The target is a cytoplasmic protein from Microbacterium.

Target sequence: MQTFVPFSDLARGMAALDTKRLGKQRVETLQVMRALTIRDYGWRHHPAVAMWRGHRAALMVYQDLTVDEWVRRGFADTTRASTLATLDEIPEDGAEYRSGTVRMPPWFGREDVHRSHRSNLLRKDLEYYRAQGFDDPDDLPYVWPKAEKA

Starting minibinder sequence: DSAEALDRLFDRLRGRGLDFDWPPAARTRRNFRRRRRAYQRFRRRHPKYRELIDSILEDMVEEYLQ

Backbone model:
Amino acid sequence: MQTFVPFSDLARGMAALDTKRLGKQRVETLQVMRALTIRDYGWRHHPAVAMWRGHRAALMVYQDLTVDEWVRRGFADTTRASTLATLDEIPEDGAEYRSGTVRMPPWFGREDVHRSHRSNLLRKDLEYYRAQGFDDPDDLPYVWPKAEKA
Amino acid sequence: DSAEALDRLFDRLRGRGLDFDWPPAARTRRNFRRRRRAYQRFRRRHPKYRELIDSILEDMVEEYLQ
């Protein structure tokens, strides 16, 4: 499970994802939102959930861009509405999202994070991601950043 | 849709004590096999989600081998 952020430009990242990853991303982003919202959710310890802890509004922006690209490719989506309903279970985070001023996680823009995600994508489909211009090594370890400063 | 069907799968895994736990102590061979079987049963019952589930299974294998 991963919330892929191959670039700090989120829309560029979504446009680069192969259709399999993009489709899966919408579903897994909903699961991350549920894990951040529901106290005993089964994935609550996954490092992908830890990346967004305290940043549910930012995760909703991420989901919006993921679904925008999915729909642009001609597919239907129901995960956006479900993700938004889950966001709104904690009203303060829904208010942040609607304010238009959303705090991004502290790892956002860190090249070591974004490069590790590009390396991961290269392992999933080397030919496709090389054609997208990914020139990173395909064997970099995962980088699992925390949502909060150390 | 795929999000709701997957949520029901995750709820079932949690009810069976097979929910994902990232600490290395929870990444046992037994838990990996039990989770994989649950995804494989779901894959058979939901043919339109085969590609999605295969992608999830790929990730599970990669994460287990780390």
């Amino acid at each position: 499970m991963q919330t892929f952020v191959p670039f700090s430009d989120l829309a560029r990242g979504m446009a680069a994802l192969d259709t399999k990853r993009l489709g899966k991303q919408r579903v897994e982003t909903l699961q991350v939102m549920r894990a951040l919202t529901i106290r005993d959710y089964g994935w609550r310890h996954h490092p992908a959930v830890a990346m967004w802890r305290g940043h549910r509004a930012a995760l909703m922006v991420y989901q919006d861009l993921t679904v925008d690209e999915w729909v642009r490719r001609g597919f239907a989506d129901t995960t956006r509405a479900s993700t938004l309903a889950t966001l709104d279970e904690i009203p303060e985070d829904g208010a942040e999202y609607r304010s238009g001023t959303v705090r991004m996680p502290p790892w956002f823009g860190r090249e070591d994070v974004h490069r590790s995600h590009r390396s991961n994508l290269l392992r999933k489909d080397l030919e496709y991601y090389r054609a997208q211009g990914f020139d990173d090594p395909d064997d970099l370890p995962y980088v699992w950043p925390k949502a909060e400063k150390a | 849709d795929s999000a709701e069907a997957l949520d029901r799968l995750f709820d079932r895994l949690r009810g069976r004590g097979l929910d994902f736990d990232w600490p290395p102590a929870a990444r046992t061979r037994r838990n990996f096999r039990r989770r994989r079987r649950a995804y494989q049963r779901f894959r058979r019952r939901h043919p339109k989600y085969r590609e999605l589930i295969d992608s999830i299974l790929e990730d599970m294998v990669e994460e287990y081998l780390q």

All structures and effects on binding described here are computed predictions, plausible but never measured.

What does p.Asp59Trp + p.Gln66Val do to the starting binder?

Prediction: The pair is predicted to destabilize the complex. Asp59, in the binder's third helix, forms salt bridges with target Lys24 and Lys124, while the binder's terminal Gln66 has no lasting contact. The new design cannot be placed reliably on the target, perhaps because bulky, uncharged tryptophan cannot keep those bridges. The starting binder remains the parent, the best design so far, on which the next is built.

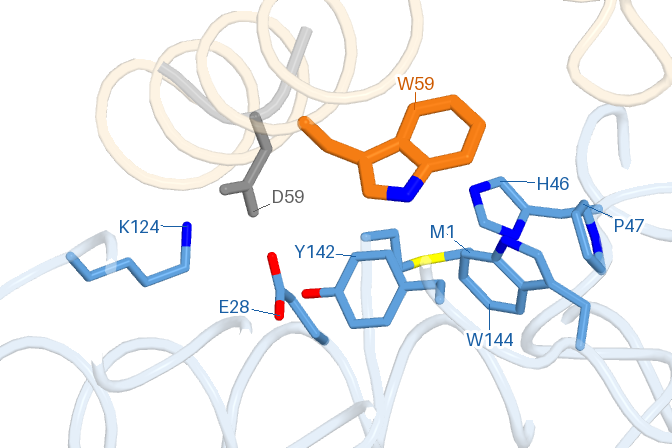
p.Asp59Trp, with the old side chain gray, the new one orange, and target residues including Glu28 and Lys124 blue. In every panel, a dashed line is a polar contact in that particular model; the text follows the consensus of the predictions, so the two can differ.

How does p.Leu6Lys + p.Glu62Val compare with the parent?

Prediction: It is expected to be deleterious and is dropped. Leu6, in the binder's first helix, rests against target Val27, whereas Glu62 in its third helix has no regular partner. The resulting binding mode is uncertain. A charged lysine probably suits the hydrophobic valine poorly, though either replacement could be responsible.

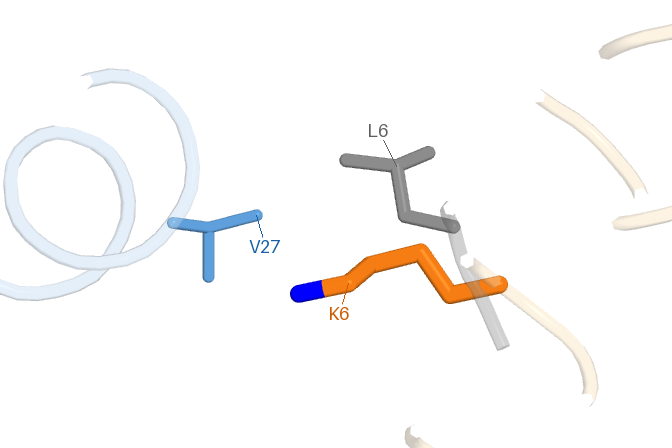
p.Leu6Lys overlaid on the parent's pose, beside target Val27.

What about p.Asp21Ile, in the loop after the binder's first helix?

Prediction: This replacement is predicted to be roughly neutral. Neither aspartate nor isoleucine touches the target consistently, which may be why exchanging a charge for a hydrocarbon matters little in this parent. Asp21 stays.

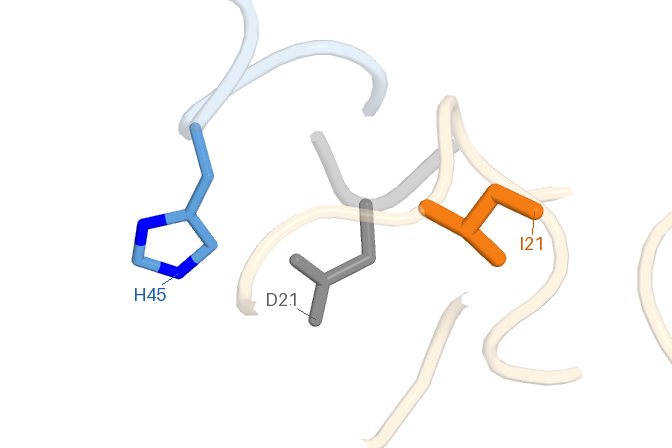
p.Asp21Ile, shown with target His45.

What follows from p.Phe10Tyr + p.Asp59Asn?

Prediction: A less stable complex is predicted, so the parent stands. Phe10, in the binder's first helix, lies against target Gln31, and tyrosine adds a polar hydroxyl to that ring. Asparagine keeps the approximate shape of binder Asp59 but lacks the charge that pairs with the two target lysines. No dependable arrangement emerges, and the two effects cannot be separated.

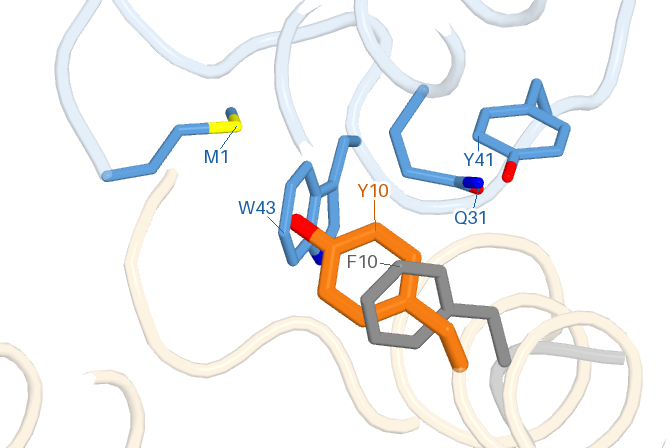
p.Phe10Tyr superimposed on the parent's pose, with target Met1, Gln31, Tyr41 and Trp43.

How does the binder respond to p.Asp1Lys + p.Glu62Asp?

Prediction: The combination is predicted to be deleterious and is not kept. The binder's N-terminal Asp1 touches and hydrogen-bonds to target Thr78. Reversing its charge seems a likelier cause than shortening binder Glu62, which has no steady partner, but the new placement is too uncertain to tell.

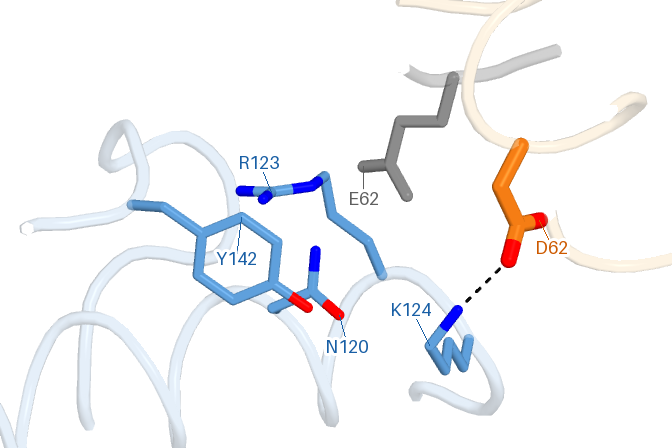
p.Glu62Asp, with target Asn120, Arg123, Lys124 and Tyr142.

What is the effect of p.Asp19Leu, in the loop after the first helix?

Prediction: It is predicted to stabilize the complex. Binder Asp19 sits against target Gly42; with leucine, the binder shifts and this position meets target Tyr41. A nonpolar side chain plausibly suits that aromatic ring better than a carboxylate, which is costly to remove from water. This design becomes the parent.

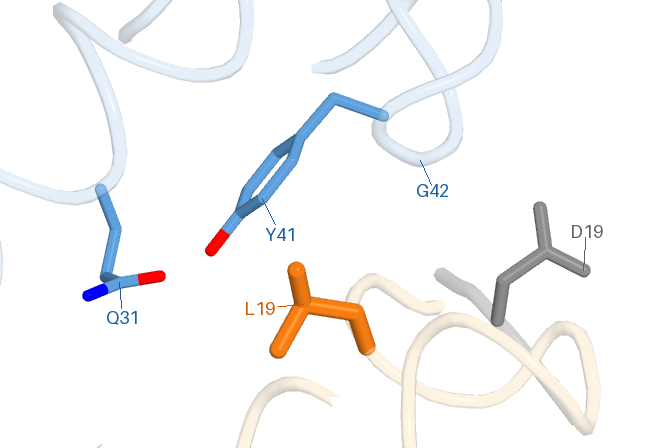
p.Asp19Leu, with target Gln31, Tyr41 and Gly42.

How does p.Ala26Arg + p.Leu52Ile fare?

Prediction: The pair is expected to be beneficial. Binder position 26, in a loop, makes no lasting contact before or after. In the third helix, Leu52 touches target Lys24, and isoleucine reaches target Gly23 as well. Its different branching may fit the surface beside that glycine more closely, although neither replacement is tested alone. Both are carried forward.

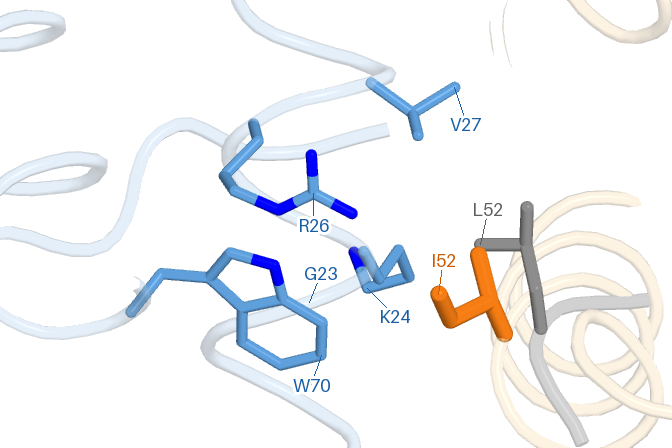
p.Leu52Ile, with target residues including Gly23, Lys24 and Val27.

What happens with p.Arg35Ala, in the binder's second helix?

Prediction: The replacement is predicted to destabilize the complex strongly. Binder Arg35 only grazes target Trp43, and alanine has no consistent contact. So small a loss does not explain so large an effect. The parent is unchanged.

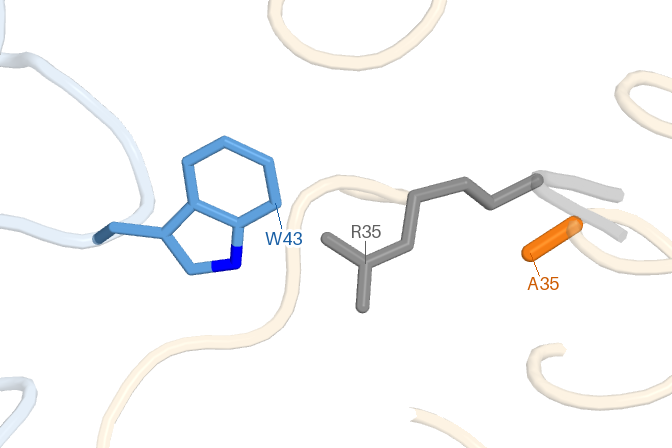
p.Arg35Ala, shown with target Trp43.

Where does p.Arg14Lys + p.Asp59Ala leave the design?

Prediction: It is predicted to be highly deleterious and is discarded. In the parent, Arg14 of the first helix leans on target Tyr41, and binder Asp59 bridges target Lys24 and Lys124. Lysine retains arginine's charge but not its flat end group, while alanine cannot form salt bridges. The new geometry is unresolved, but the result fits the other Asp59 designs in suggesting that this acid matters.

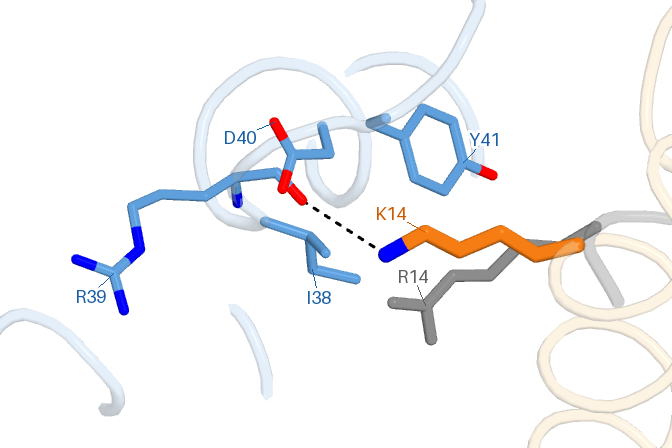
p.Arg14Lys, with target Ile38, Arg39, Asp40 and Tyr41.

What does p.Arg35Ala + p.Ala38Glu do, with both replacements in the second helix?

Prediction: Together they are predicted to stabilize the complex, and both enter the parent. The faint contact with target Trp43 disappears again, and binder position 38 has no steady partner as either residue. Since p.Arg35Ala alone is strongly deleterious in the same background, Glu38 evidently makes the predicted difference. The contacts do not show why; an effect on the charge balance of this arginine-rich helix is one possibility.

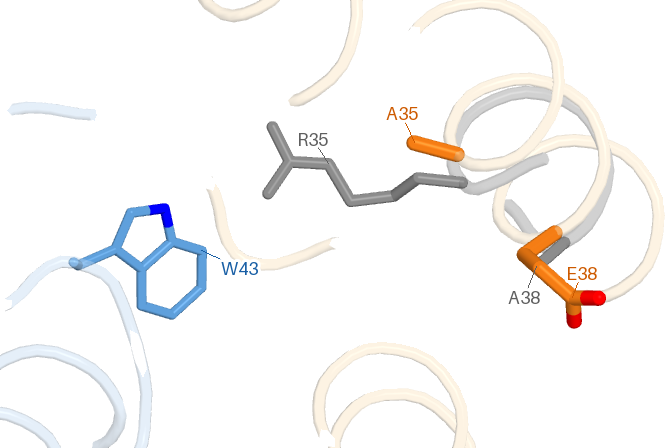
p.Arg35Ala + p.Ala38Glu, shown with target Trp43.

How does p.Phe10Leu + p.Glu63Tyr affect the complex?

Prediction: Marked destabilization is predicted, and the parent stays. Binder Phe10 by now nestles among target Val27, Gln31 and Trp43, of which leucine retains only Gln31. In the third helix, Tyr63 preserves Glu63's hydrogen bond to the backbone of target Met1, but trades a hydrogen bond and packing with target His46 for contact with Trp43.

The binder also moves. Its Leu19 loses target Tyr41 and a backbone hydrogen bond to Trp43, and its Arg14 leaves the backbone of target Arg39 for Glu28 and Trp43. The new contacts, including a hydrogen bond from binder Asp7 to target Gln31, apparently do not compensate.

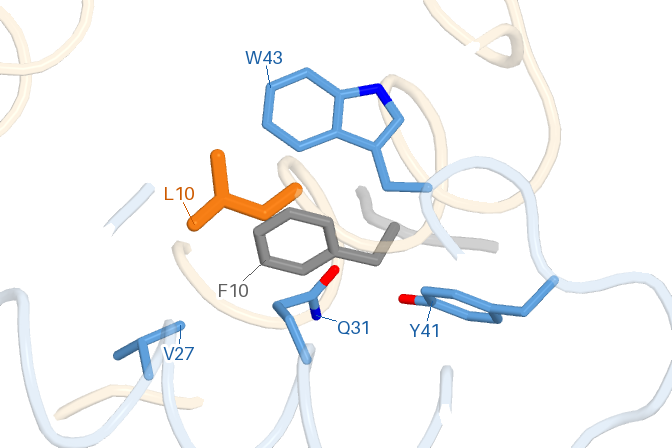
p.Phe10Leu, with target Val27, Gln31, Tyr41 and Trp43.

What comes of p.Arg14Glu + p.Ser55Glu?

Prediction: The design is expected to be deleterious and is set aside. Binder position 14 still touches target Tyr41, but its hydrogen bond moves along the target backbone from Arg39 to Gly42. In the third helix, Glu55 keeps serine's contact with target Lys24, loses Lys20 and forms a salt bridge with target Arg21. Binder Glu58 loses its own bridge to that arginine, so this may be merely an exchange. Binder Asp11 and Asp21 gain contacts with target Arg34 and Gly42, respectively, but the backbone bond between binder Leu19 and target Trp43 is lost.

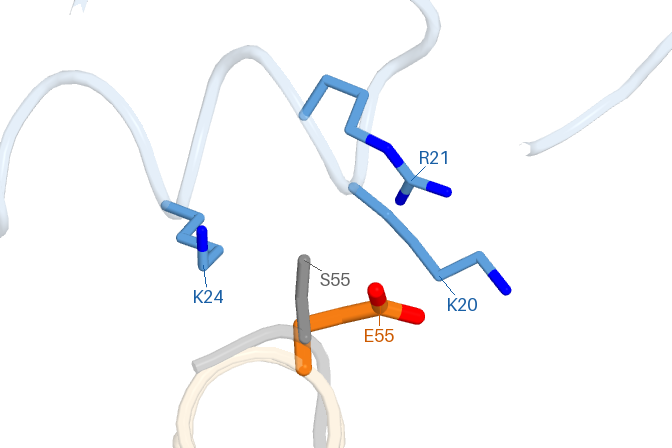
p.Ser55Glu, with target Lys20, Arg21 and Lys24.

What does p.Asp21Ile do in the current parent?

Prediction: This time it is predicted to be strongly deleterious. Binder Asp21 now lies against target Arg44 and His45, hydrogen-bonding to both the backbone and the side chain of the histidine. Isoleucine's side chain can make neither bond, which probably explains why the design finds no reliable placement. A replacement that is neutral in one parent can thus become costly once the interface has changed. Asp21 is retained.

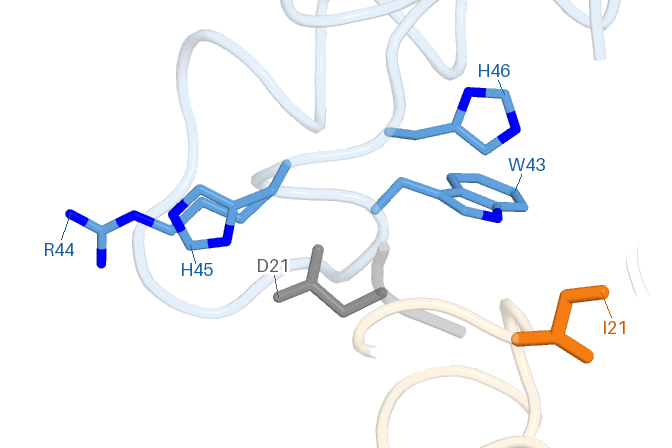
p.Asp21Ile overlaid on the parent's pose, with target Trp43, Arg44, His45 and His46.

And p.Ala3Thr + p.Arg14Phe, both in the first helix?

Prediction: They are predicted to destabilize the complex greatly, and neither is kept. Binder position 3 moves from target Thr78 to Trp70, and Phe14 meets target Trp43 in place of Tyr41 and the Arg39 backbone. As the binder shifts, its Asp11 takes over Asp7's salt bridge to target Arg34, its Phe10 loses target Trp43, and its Leu19 loses target Tyr41. Phenylalanine's inability to make arginine's hydrogen bond may contribute.

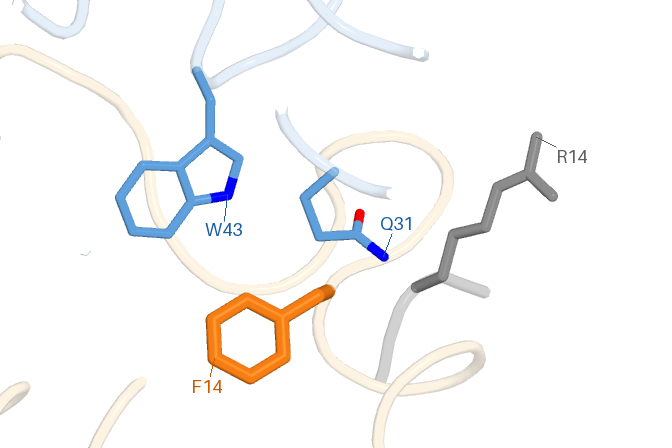
p.Arg14Phe, with the parent laid onto the new pose beside target Gln31 and Trp43.

What is the outcome of p.Phe20Tyr + p.Glu63Gly?

Prediction: A severely deleterious effect is expected, leaving the parent in place. The binder's loop residue Phe20 just brushes target Trp43, whereas its Glu63 hydrogen-bonds to target His46 and the Met1 backbone. Glycine removes that side chain and may loosen the third helix. With no trustworthy model of the new complex, a role for the tyrosine remains open.

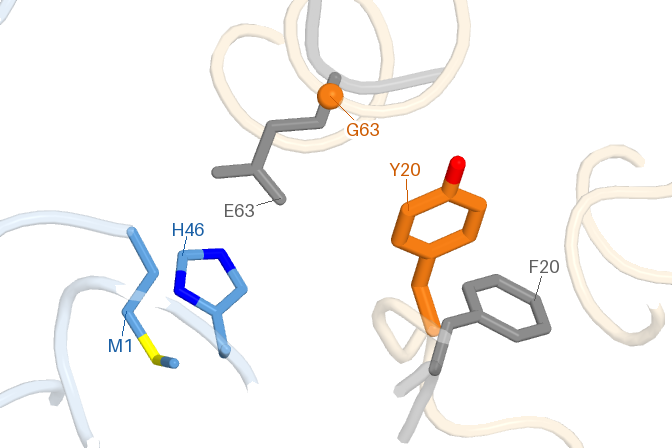
p.Phe20Tyr + p.Glu63Gly superimposed on the parent's pose, with target Met1 and His46.

How does p.Phe10Ile + p.Glu51Gln compare?

Prediction: The complex is predicted to be much less stable, so the design is dropped. Binder position 51, in the third helix, touches target Lys20 either way. Ile10, however, only skims target Val27 and Gln31 and misses Trp43, suggesting that it cannot fill the ring's space. The binder repositions, and its Arg14 and Leu19 both leave target Tyr41, although new salt bridges form with target Glu28 and Arg34.

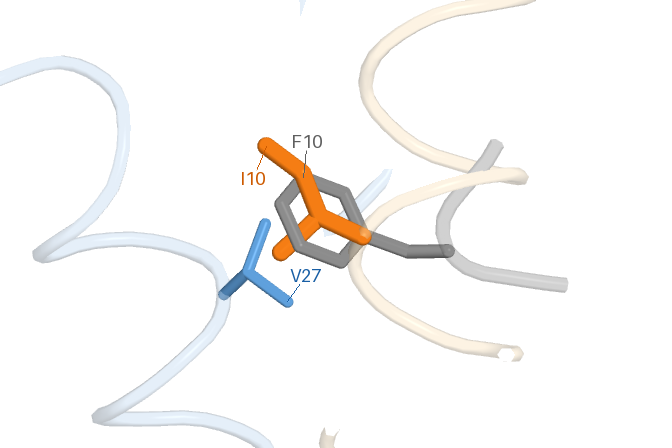
p.Phe10Ile, with the parent laid onto the new pose beside target Val27.

What does p.Trp22Gly do in the loop after the first helix?

Prediction: It is predicted to destabilize the complex substantially and is not adopted. Binder Trp22 lies against target His46 and Pro47, while glycine scarcely reaches the histidine. The binder shifts: its Asp7 loses the bridge to target Arg34, and its Phe10 leaves target Val27 and Gln31 for Tyr41 and Gly42. The large ring therefore appears to help position even the first helix.

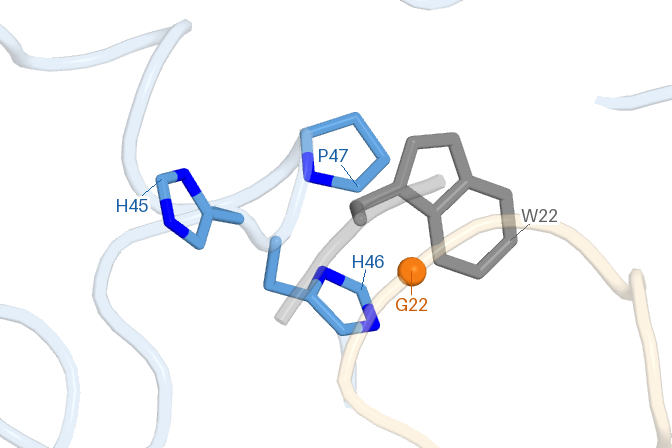
p.Trp22Gly, with target His45, His46 and Pro47.

Which design is best overall?

Prediction: The binder carrying p.Asp19Leu + p.Ala26Arg + p.Arg35Ala + p.Ala38Glu + p.Leu52Ile, which is predicted to form a far more stable complex than the starting one, with a confidently modelled interface.

Final sequence: DSAEALDRLFDRLRGRGLLFDWPPARRTRRNFRRARREYQRFRRRHPKYREIIDSILEDMVEEYLQ

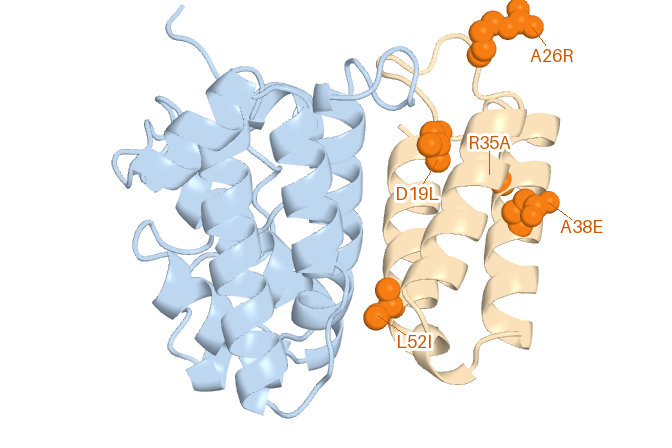
The final complex, with the target pale blue, the binder pale orange, and side chains that differ from the start as orange spheres.

What does this target want from a binder?

Prediction: Along the target loop from Tyr41 to Pro47, the predictions favor a binder loop with nonpolar Leu19 against target Tyr41, Gly42 and Trp43, hydrogen-bonding Asp21 at target His45, and a large ring, Trp22, on target His46 and Pro47. Single replacements support all three.

The evidence for the contacting helices comes from paired replacements and is less direct. In the first helix, the predictions favor hydrophobic Leu6 and aromatic Phe10 near target Val27, with Arg14 reaching target Tyr41 and the Arg39 backbone. In the third, they favor Ile52 against target Gly23 and Lys24, acidic Asp59 between target Lys24 and Lys124, and Glu63 bonding to target Met1 and His46. In the second helix, Ala35 is favored only alongside Glu38.

The predictions argue against shrinking the binder's aromatic anchors, putting a charge at its position 6, or removing its acids at 21, 59 and 63. Fresh salt bridges do not appear to make up for loosening the hold on the target loop.